User: The target is the transcription antitermination protein NusB from Campylobacteraceae: MATRHQARQAVVSLLYAYEMGTDSKEFLEEFLEDKKIRNERKTQVVETFNKILEKKDDIDNVFKQHLKDEDISKVGLVERSIIRLGIFEIKFADTDKAVVINEAIELAKELASDTSPRFVNAILDKVSK

The starting antibody Fv is: VH: QVELVQSGAEVKKPGESLKISCKGSGYSFDYHWIGWVRQAPGKGLEWMGEIYPGRSKTEYSPSFQGQVTISADKSISTAYLQWSSLKASDTAMYYCARSDFIGQLFDYWGQGTLVTVSS VL: DIALTQPASVSGSPGQSITISCTGTSSDVGDRNSVSWYQQHPGKAPKLMIKDVSRRPSGVSNRFSGSKSGNTASLTISGLQAEDEADYYCSSLDYSLKAFVFGGGTKLTVL

Backbone model:
């Protein structure tokens, strides 16, 4: 049974795979099975991922507003994925902002570089509901 | 409101070319697959292939590979199905339908384009 | 190249429940949770009724339910009504063909 944190981690991994172009339907399904994400938790992960893509332009407009040069391409791919999930949860999923930020910091510690938790925190702290 | 609007019915002769269209609105066109589904008169549904417009990525059914061309124009939110040389056996209803990036399903369908090919 | 087998027809009376089967292989229905069901009235485009084996999209009556056992998926319609008379198609991704496949379709008649 995947935890809520493991579900967020899976969404970030799917977003990363999408951005990298490693995105065949077969690969993404196999990835979720390998992570033991099944049943209702799989449905939630897939729906969240698809909703983030549905709103990608809106999410990226918010993201750019909090970057010095409004250029997402200068942000690392894992950091982009974490921030996009965070913005989605704050703006579109009505998740408590403090919870979103804490989870994003943990994901950055697990998946990204030593400076990433501070960067992710700095961006998401500026996002308003 | 998600909507897929297809071009009108076509009556053609064998050997002629044809390009039919499917215009999407009310959603993020670039971020959803658009598939093409054939239904010959009195027959079932056949998946022909699909395109992901944001990357111009196409997938074809083995049965239709090399028989048709699927394309899209993102600037006008329109997908296309194209034949270079029609056959009488291409007489069918052709639907476009939308799918999420992950998910093997079609949640919204166009109204269909009837193509009749007869000598 | 139809990989999913459905009965050609089924029938039922108003108020009854009916079940339409969709039998595939381990490479599609058996190993995957991606089976969907479509309703098509004469002259109309198909409409998605069930996704992910058993989930109903918004706006679809709870009289429609889906399930799977082994390589067979099932669509169940309870409280059968005249407007349920239509053709029904299952579909799945076939990983061996790397293609979507539809079943051959089932005509439901409401007597």
């Amino acid at each position: 049974m995947a935890t809520r944190h493991q579900a967020r981690q899976a969404v970030v991994s799917l977003l990363y795979a999408y951005e990298m172009g490693t995105d065949s339907k077969e690969f993404l399904e196999e990835f979720l099975e390998d992570k033991k994400i099944r049943n209702e938790r799989k449905t939630q992960v897939v729906e969240t991922f698809n909703k983030i893509l549905e709103k990608k332009d809106d999410i990226d407009n918010v993201f750019k507003q909090h970057l010095k040069d409004e250029d997402i391409s200068k942000v690392g791919l894992v950091e982009r994925s974490i921030i996009r999930l965070g913005i989605f949860e704050i703006k579109f999923a009505d998740t408590d902002k403090a919870v979103v930020i804490n989870e994003a910091i943990e994901l950055a510690k697990e998946l990204a570089s030593d400076t990433s938790p501070r960067f992710v925190n700095a961006i998401l702290d500026k996002v308003s509901k | 409101q998600v909507e897929l609007v297809q071009s009108g019915a076509e009556v053609k002769k064998p050997g002629e070319s044809l390009k039919i269209s499917c215009k999407g609105s009310g959603y993020s066109f670039d971020y959803h697959w658009i598939g093409w589904v054939r239904q010959a008169p009195g027959k079932g549904l056949e998946w022909m292939g699909e395109i992901y417009p944001g990357r111009s990525k196409t997938e074809y059914s083995p049965s239709f590979q090399g028989q048709v061309t699927i394309s899209a124009d993102k600037s006008i939110s329109t997908a296309y199905l194209q034949w270079s040389s029609l056959k009488a056996s291409d007489t069918a209803m052709y639907y476009c339908a939308r799918s999420d990036f992950i998910g093997q399903l079609f949640d919204y369908w166009g109204q269909g384009t009837l193509v009749t090919v007869s000598s | 190249d139809i990989a999913l087998t459905q009965p050609a027809s089924v029938s039922g009376s108003p108020g009854q429940s009916i079940t339409i089967s969709c039998t595939g292989t381990s490479s599609d229905v058996g190993d995957r949770n991606s089976v969907s069901w479509y309703q098509q009235h004469p002259g109309k485009a198909p409409k998605l009724m069930i996704k992910d084996v058993s989930r109903r999209p918004s706006g679809v009556s709870n009289r429609f339910s889906g399930s799977k056992s082994g390589n067979t998926a099932s669509l169940t319609i309870s409280g059968l009504q005249a407007e349920d008379e239509a053709d029904y198609y299952c579909s799945s991704l076939d990983y061996s063909l790397k293609a979507f496949v539809f079943g051959g379709g089932t005509k439901l008649t409401v007597l």

Where does it sit on the target?

Model: The site is mostly helical, with one stretch running from target Leu14 to Glu33 and another from Thr43 to Asp57. Heavy-chain (HC) Phe101 and Ile102 cover a hydrophobic patch that includes target Leu28 and Phe49, while the light chain (LC) meets an acidic rim. Antibody residues carry HC or LC here, all others belong to the target, and numbering is sequential along each chain. All structures and binding outcomes here are computed, not measured.

User: The first step pairs HC p.His32Asn with HC p.Phe101Met. What happens?

Model: HC His32 in CDR-H1 rests against Glu54, and HC Phe101 in CDR-H3 contacts Tyr18, Asp23, Leu28, Phe49 and Leu53. The pair is predicted to destabilize the complex greatly, and no reliable pose emerges. Methionine may fill the patch less well than a flat ring, but either substitution could be responsible.

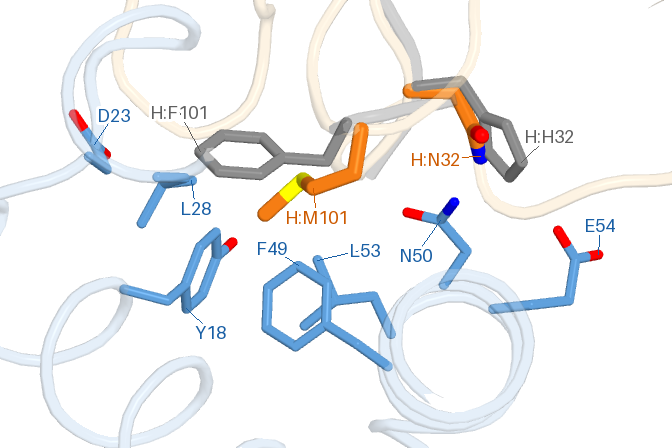
HC p.His32Asn and p.Phe101Met are overlaid on the earlier pose, with old side chains gray, new ones orange, and target residues including Tyr18, Phe49 and Glu54 blue. Here and below, any dashes link polar atoms that lie close in one sampled model; the description keeps to bonds found in a majority of the models.

User: What about HC p.Phe101Trp alone?

Model: This replaces the same ring on the hydrophobic patch. Predicted affinity falls steeply, and the antibody cannot be placed with confidence. Aromatic character is apparently not enough, and the larger indole may not fit.

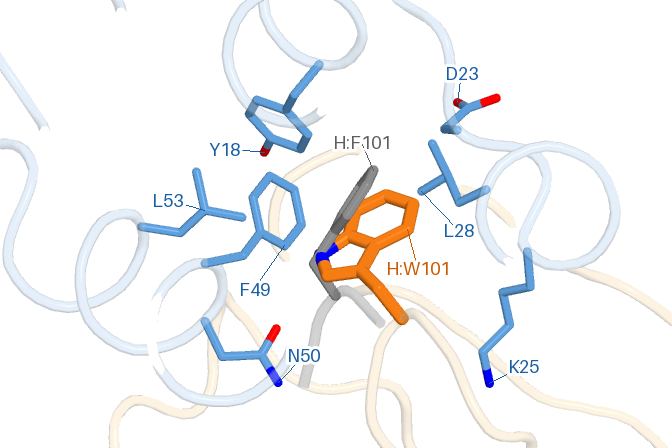
HC p.Phe101Trp is shown with target Tyr18, Leu28, Phe49 and Leu53.

User: And HC p.Tyr52Met?

Model: HC Tyr52 in CDR-H2 lies against Tyr18 and hydrogen-bonds to it. The result is a large predicted loss, with no dependable structure. Methionine has neither the ring nor the hydroxyl, so both interactions probably suffer.

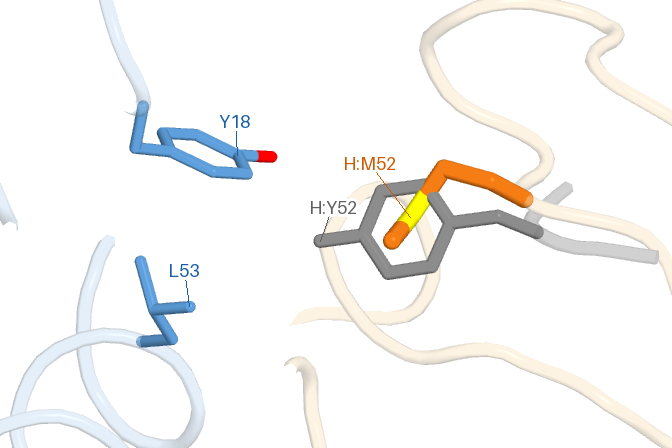
HC p.Tyr52Met appears with target Tyr18 and Leu53.

User: What does HC p.Gly103Ala do?

Model: HC Gly103 in CDR-H3 only grazes Lys25. The variant is predicted to bind far more tightly and becomes the parent sequence, the base for further substitutions. Alanine also just grazes Lys25, although HC Ser28 gains packing and hydrogen bonds with Glu54. The local contacts do not explain so large an effect. Alanine allows fewer backbone conformations than glycine, so it may steady the loop carrying HC Phe101 and HC Ile102.

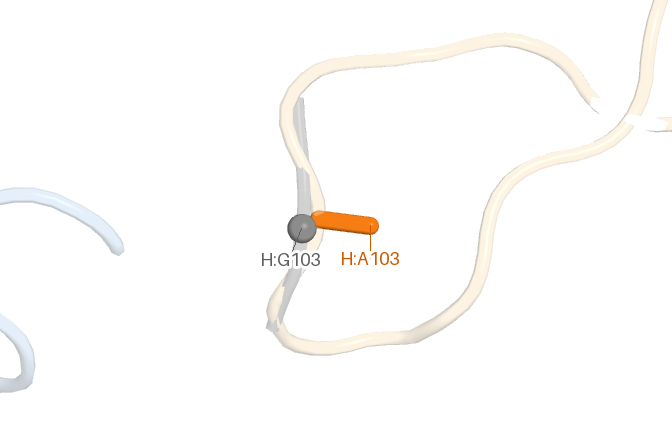
HC p.Gly103Ala is shown with no target residue near enough to draw.

User: How does HC p.Tyr31Asp compare with that parent sequence?

Model: HC Tyr31 in CDR-H1 lies across Leu53, Lys56 and Asp57, hydrogen-bonding to the last. Predicted affinity falls sharply. Aspartate forms a salt bridge with Lys56, but the hydrogen bonds from HC Ser28 to Glu54 disappear. A charge pair probably cannot replace the ring's broad contact, especially with acidic Glu54 and Asp57 nearby.

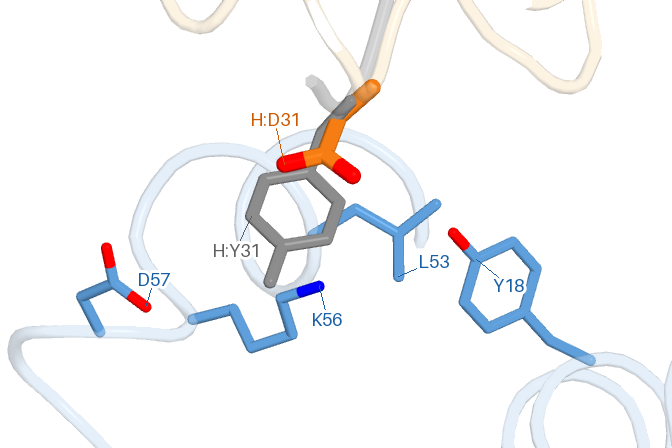
HC p.Tyr31Asp is drawn with target Leu53, Lys56 and Asp57.

User: And HC p.Tyr31Leu together with HC p.Asp100Gly?

Model: HC Tyr31 has the contacts just described, and HC Asp100 in CDR-H3 touches Asn50. This step is predicted to destabilize the complex severely, leaving the pose uncertain. Leucine cannot supply tyrosine's hydrogen bond, and glycine may loosen the loop, but their effects cannot be separated.

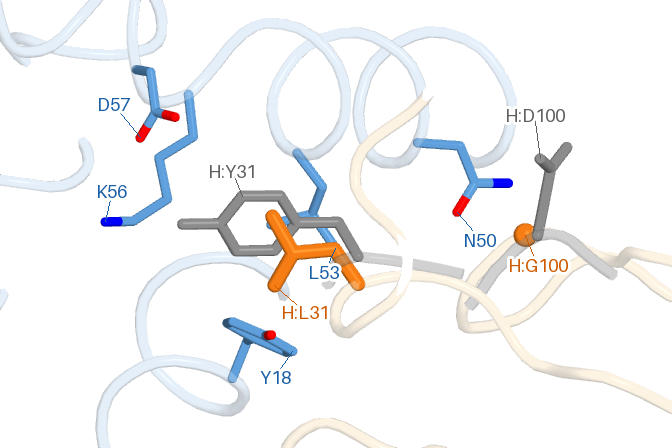
HC p.Tyr31Leu and p.Asp100Gly appear with target Asn50, Leu53, Lys56 and Asp57.

User: What follows from HC p.Phe101Ser with LC p.Arg55Tyr?

Model: HC Phe101 covers the hydrophobic patch, while LC Arg55 in CDR-L2 contacts Thr43 and forms a salt bridge with Glu47. The variant is predicted to bind far more weakly and has no trustworthy pose. Serine likely leaves the patch unfilled, and tyrosine removes the positive charge facing Glu47. Either or both could matter.

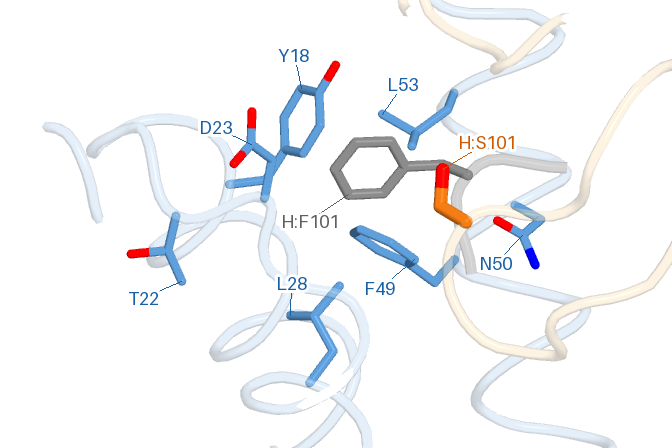
HC p.Phe101Ser is shown with target Tyr18, Leu28, Phe49 and Leu53.

User: What about HC p.Ser28Asn with HC p.Trp33Glu?

Model: In CDR-H1, HC Ser28 touches and hydrogen-bonds to Glu54, and HC Trp33 leans on Lys25. Together they give a large predicted loss. Asparagine keeps most of the Glu54 interactions and glutamate forms a salt bridge with Lys25, but HC Tyr31 loses its hold on Asp57. The loop may shift, or the tryptophan's bulk may be missed, though neither substitution is isolated.

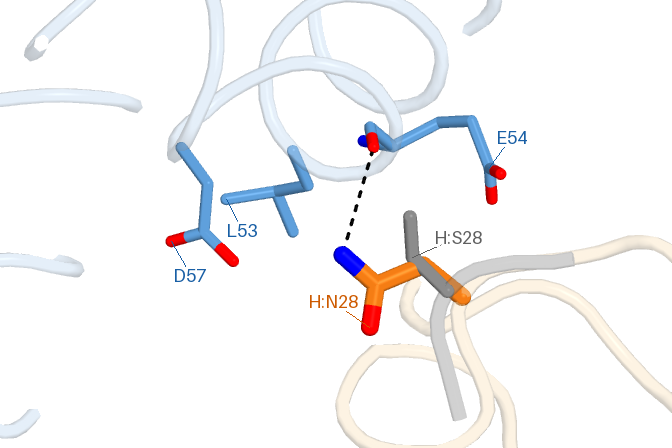
HC p.Ser28Asn is drawn with target Leu53, Glu54 and Asp57.

User: And HC p.Arg55Phe?

Model: HC Arg55 in CDR-H2 hydrogen-bonds to the backbone of Tyr18, Gly21 and Thr22, where a helix gives way to a loop. Predicted affinity falls a long way, and no pose is convincing. Exposed backbone carbonyls suit arginine's hydrogen-bond donors, which probably explains why a phenyl ring is a poor replacement.

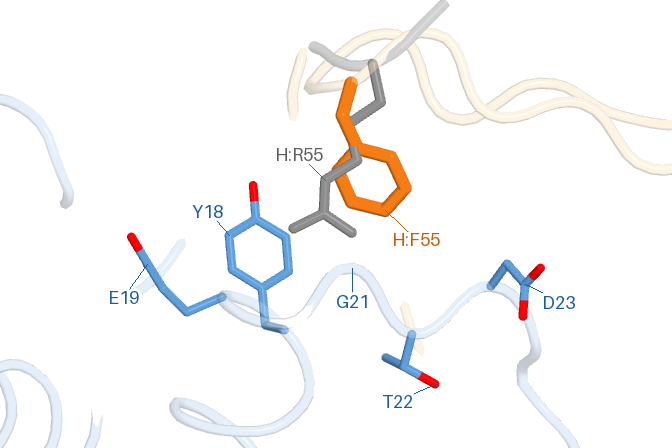
HC p.Arg55Phe appears with target Tyr18, Gly21 and Thr22.

User: What does LC p.Tyr95Ser do?

Model: LC Tyr95 in CDR-L3 sits against Glu26. Predicted affinity is essentially unchanged, so the parent sequence still carries only HC p.Gly103Ala. Serine hardly reaches Glu26, which suggests that this ring's contact contributes little.

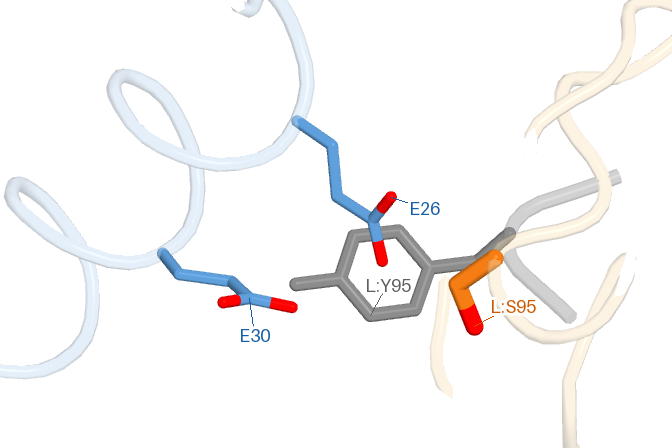
LC p.Tyr95Ser is shown with target Glu26 and Glu30.

User: How about HC p.Gln104Trp?

Model: HC Gln104 in CDR-H3 hydrogen-bonds to Glu29. The substitution is predicted to stabilize the complex and joins the parent sequence. Tryptophan keeps a hydrogen bond to Glu29 and adds packing against Lys25, Glu26 and Glu29. The indole probably suits this helix because it offers a donor while covering the carbon portions of long charged side chains.

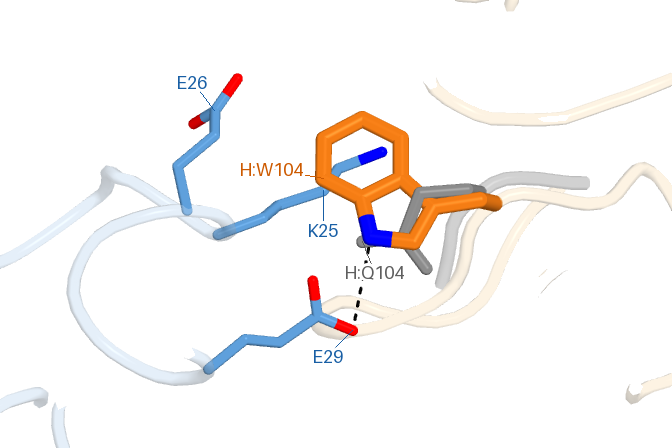
HC p.Gln104Trp is drawn with target Lys25, Glu26 and Glu29.

User: And LC p.Asp31Arg with LC p.Leu93Tyr?

Model: LC Asp31 in CDR-L1 has no lasting target contact, and LC Leu93 in CDR-L3 only brushes Glu26 and Glu29. The pair brings a predicted gain, and both enter the parent sequence. Tyrosine packs against Glu26 and hydrogen-bonds to it, while the new arginine just reaches Glu30. LC Arg32 gains contact with Glu29 and Glu33, and LC Tyr95 with Glu29, though HC Trp33 loses contact with Lys25. A hydroxyl and a more positive charge both plausibly suit this acidic face, but neither can take the credit alone.

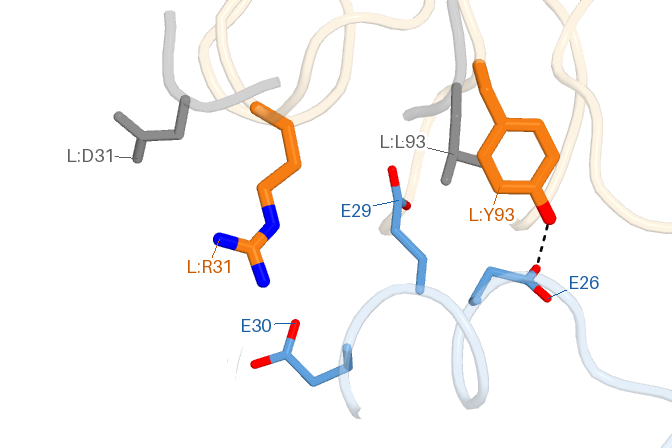
LC p.Asp31Arg and p.Leu93Tyr appear with target Glu26, Glu29 and Glu30.

User: What happens with LC p.Ser34Arg?

Model: LC Ser34 in CDR-L1 makes no consistent contact with the target. Predicted binding stays about level, and the substitution is not kept. Arginine forms a salt bridge with Glu29 but also approaches Lys42, so attraction and repulsion may cancel.

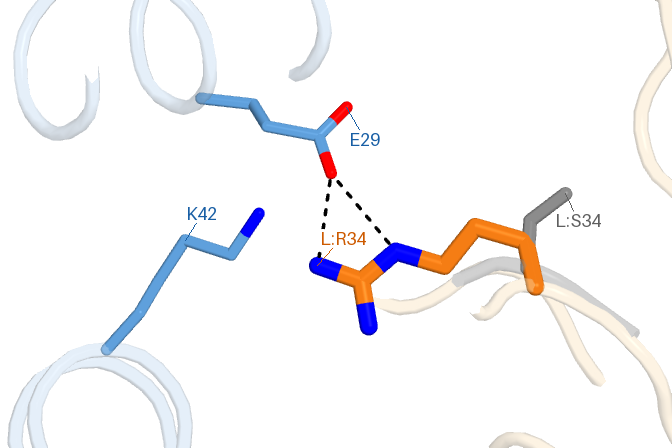
LC p.Ser34Arg is shown with target Glu29 and Lys42.

User: And HC p.Asp100Glu?

Model: HC Asp100 rests against Asn50. There is no appreciable predicted gain or loss, so aspartate stays. Glutamate makes the same contact with the same charge, and its extra length seems to add nothing.

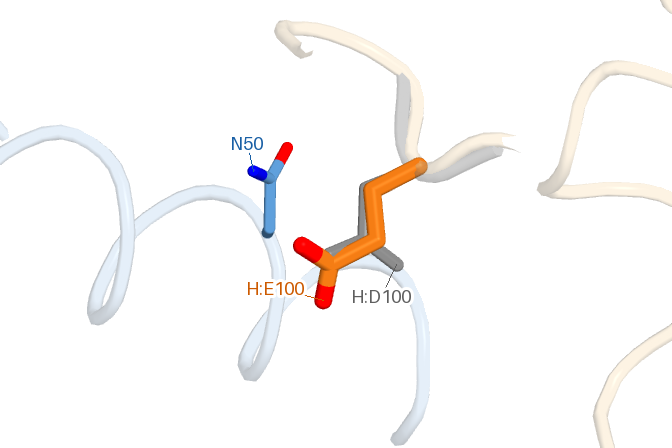
HC p.Asp100Glu is drawn with target Asn50.

User: What about LC p.Lys51Arg?

Model: LC Lys51, a framework residue, lightly touches Glu47. The predicted stability of the complex holds about steady, and the parent sequence keeps lysine. Arginine finds no lasting target contact. HC Trp33 regains its contact with Lys25 while LC Tyr95 loses its packing against Glu29. The position is probably too peripheral for a swap of like charges to matter.

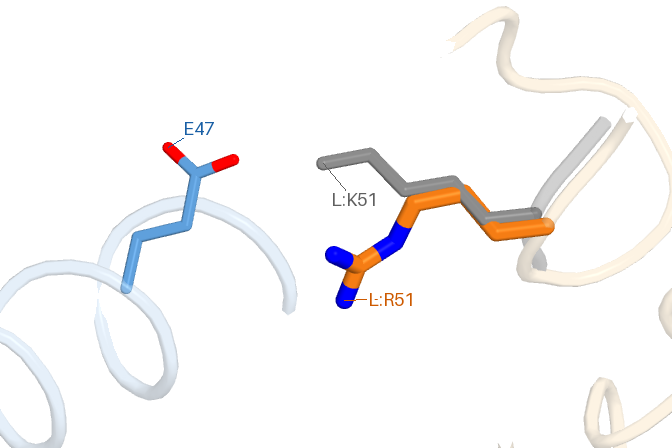
LC p.Lys51Arg appears with target Glu47.

User: How does LC p.Tyr95Ser fare in the current parent sequence?

Model: LC Tyr95 now contacts both Glu26 and Glu29 and hydrogen-bonds to the latter. Predicted affinity is again about the same, and tyrosine stays. Serine hydrogen-bonds to Glu26, while LC Tyr93 loses its own bond to that residue and LC Arg32 loses packing against Glu33. The contacts along this rim appear to trade off with little net effect.

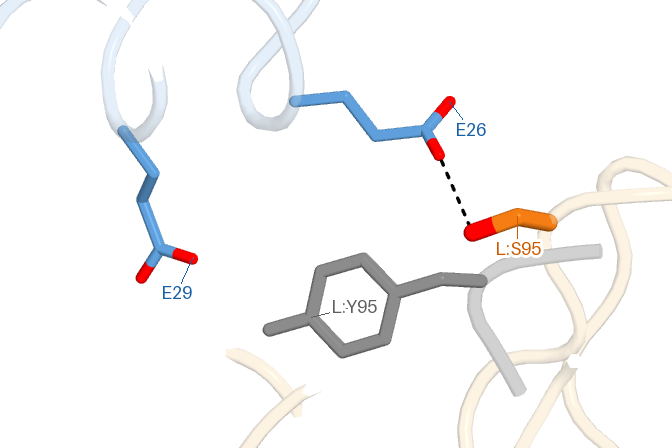
LC p.Tyr95Ser is shown with target Glu26 and Glu29.

User: Which design ranks highest overall?

Model: It combines HC p.Gly103Ala, HC p.Gln104Trp, LC p.Asp31Arg and LC p.Leu93Tyr, and is predicted to bind far more tightly than the start. In its confidently modelled interface, the HC Ala103 backbone hydrogen-bonds to Lys25, and LC Arg32 forms salt bridges with Glu30 and Glu33.

Its sequence is: VH: QVELVQSGAEVKKPGESLKISCKGSGYSFDYHWIGWVRQAPGKGLEWMGEIYPGRSKTEYSPSFQGQVTISADKSISTAYLQWSSLKASDTAMYYCARSDFIAWLFDYWGQGTLVTVSS VL: DIALTQPASVSGSPGQSITISCTGTSSDVGRRNSVSWYQQHPGKAPKLMIKDVSRRPSGVSNRFSGSKSGNTASLTISGLQAEDEADYYCSSYDYSLKAFVFGGGTKLTVL

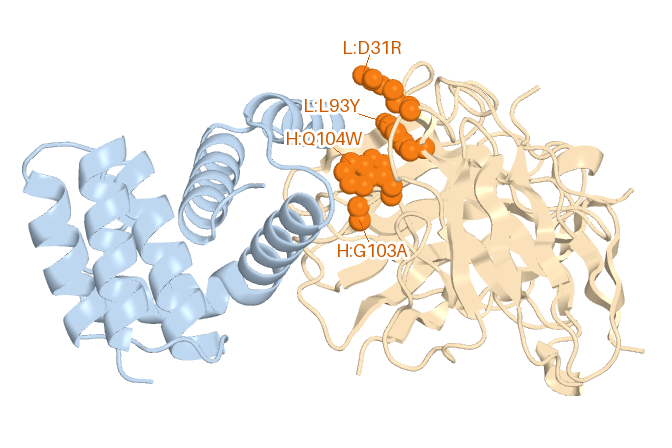
The whole final complex shows the target in pale blue, the antibody in pale orange, and side chains that differ from the start as orange spheres.

User: So what does this target want from a binder?

Model: The predictions favor a closely fitted hydrophobic centre, with HC Phe101 and HC Ile102 over Leu28 and Phe49, followed by alanine rather than glycine at HC position 103. Around it they favor side chains that both pack and hydrogen-bond: HC Tyr31 at Asp57, HC Tyr52 at Tyr18, HC Arg55 along the backbone near Gly21, and HC Trp104 at Glu29. On the acidic rim they favor LC Arg31 and LC Tyr93 as a pair. Modelled salt bridges from HC Glu50 to Lys25, LC Arg55 to Glu47, and LC Arg32 to Glu30 and Glu33 support the edges.

The predictions argue against enlarging HC Phe101, removing the ring of HC Tyr31 or HC Tyr52, or stripping the donors from HC Arg55. Smaller residues at HC position 101 also fare poorly, though only paired variants show this. LC positions 34, 51 and 95 tolerate the substitutions tried, as does HC position 100 when it stays acidic. A salt bridge from a substituted residue does not ensure a predicted gain, least of all when it costs aromatic packing or brings a like charge close.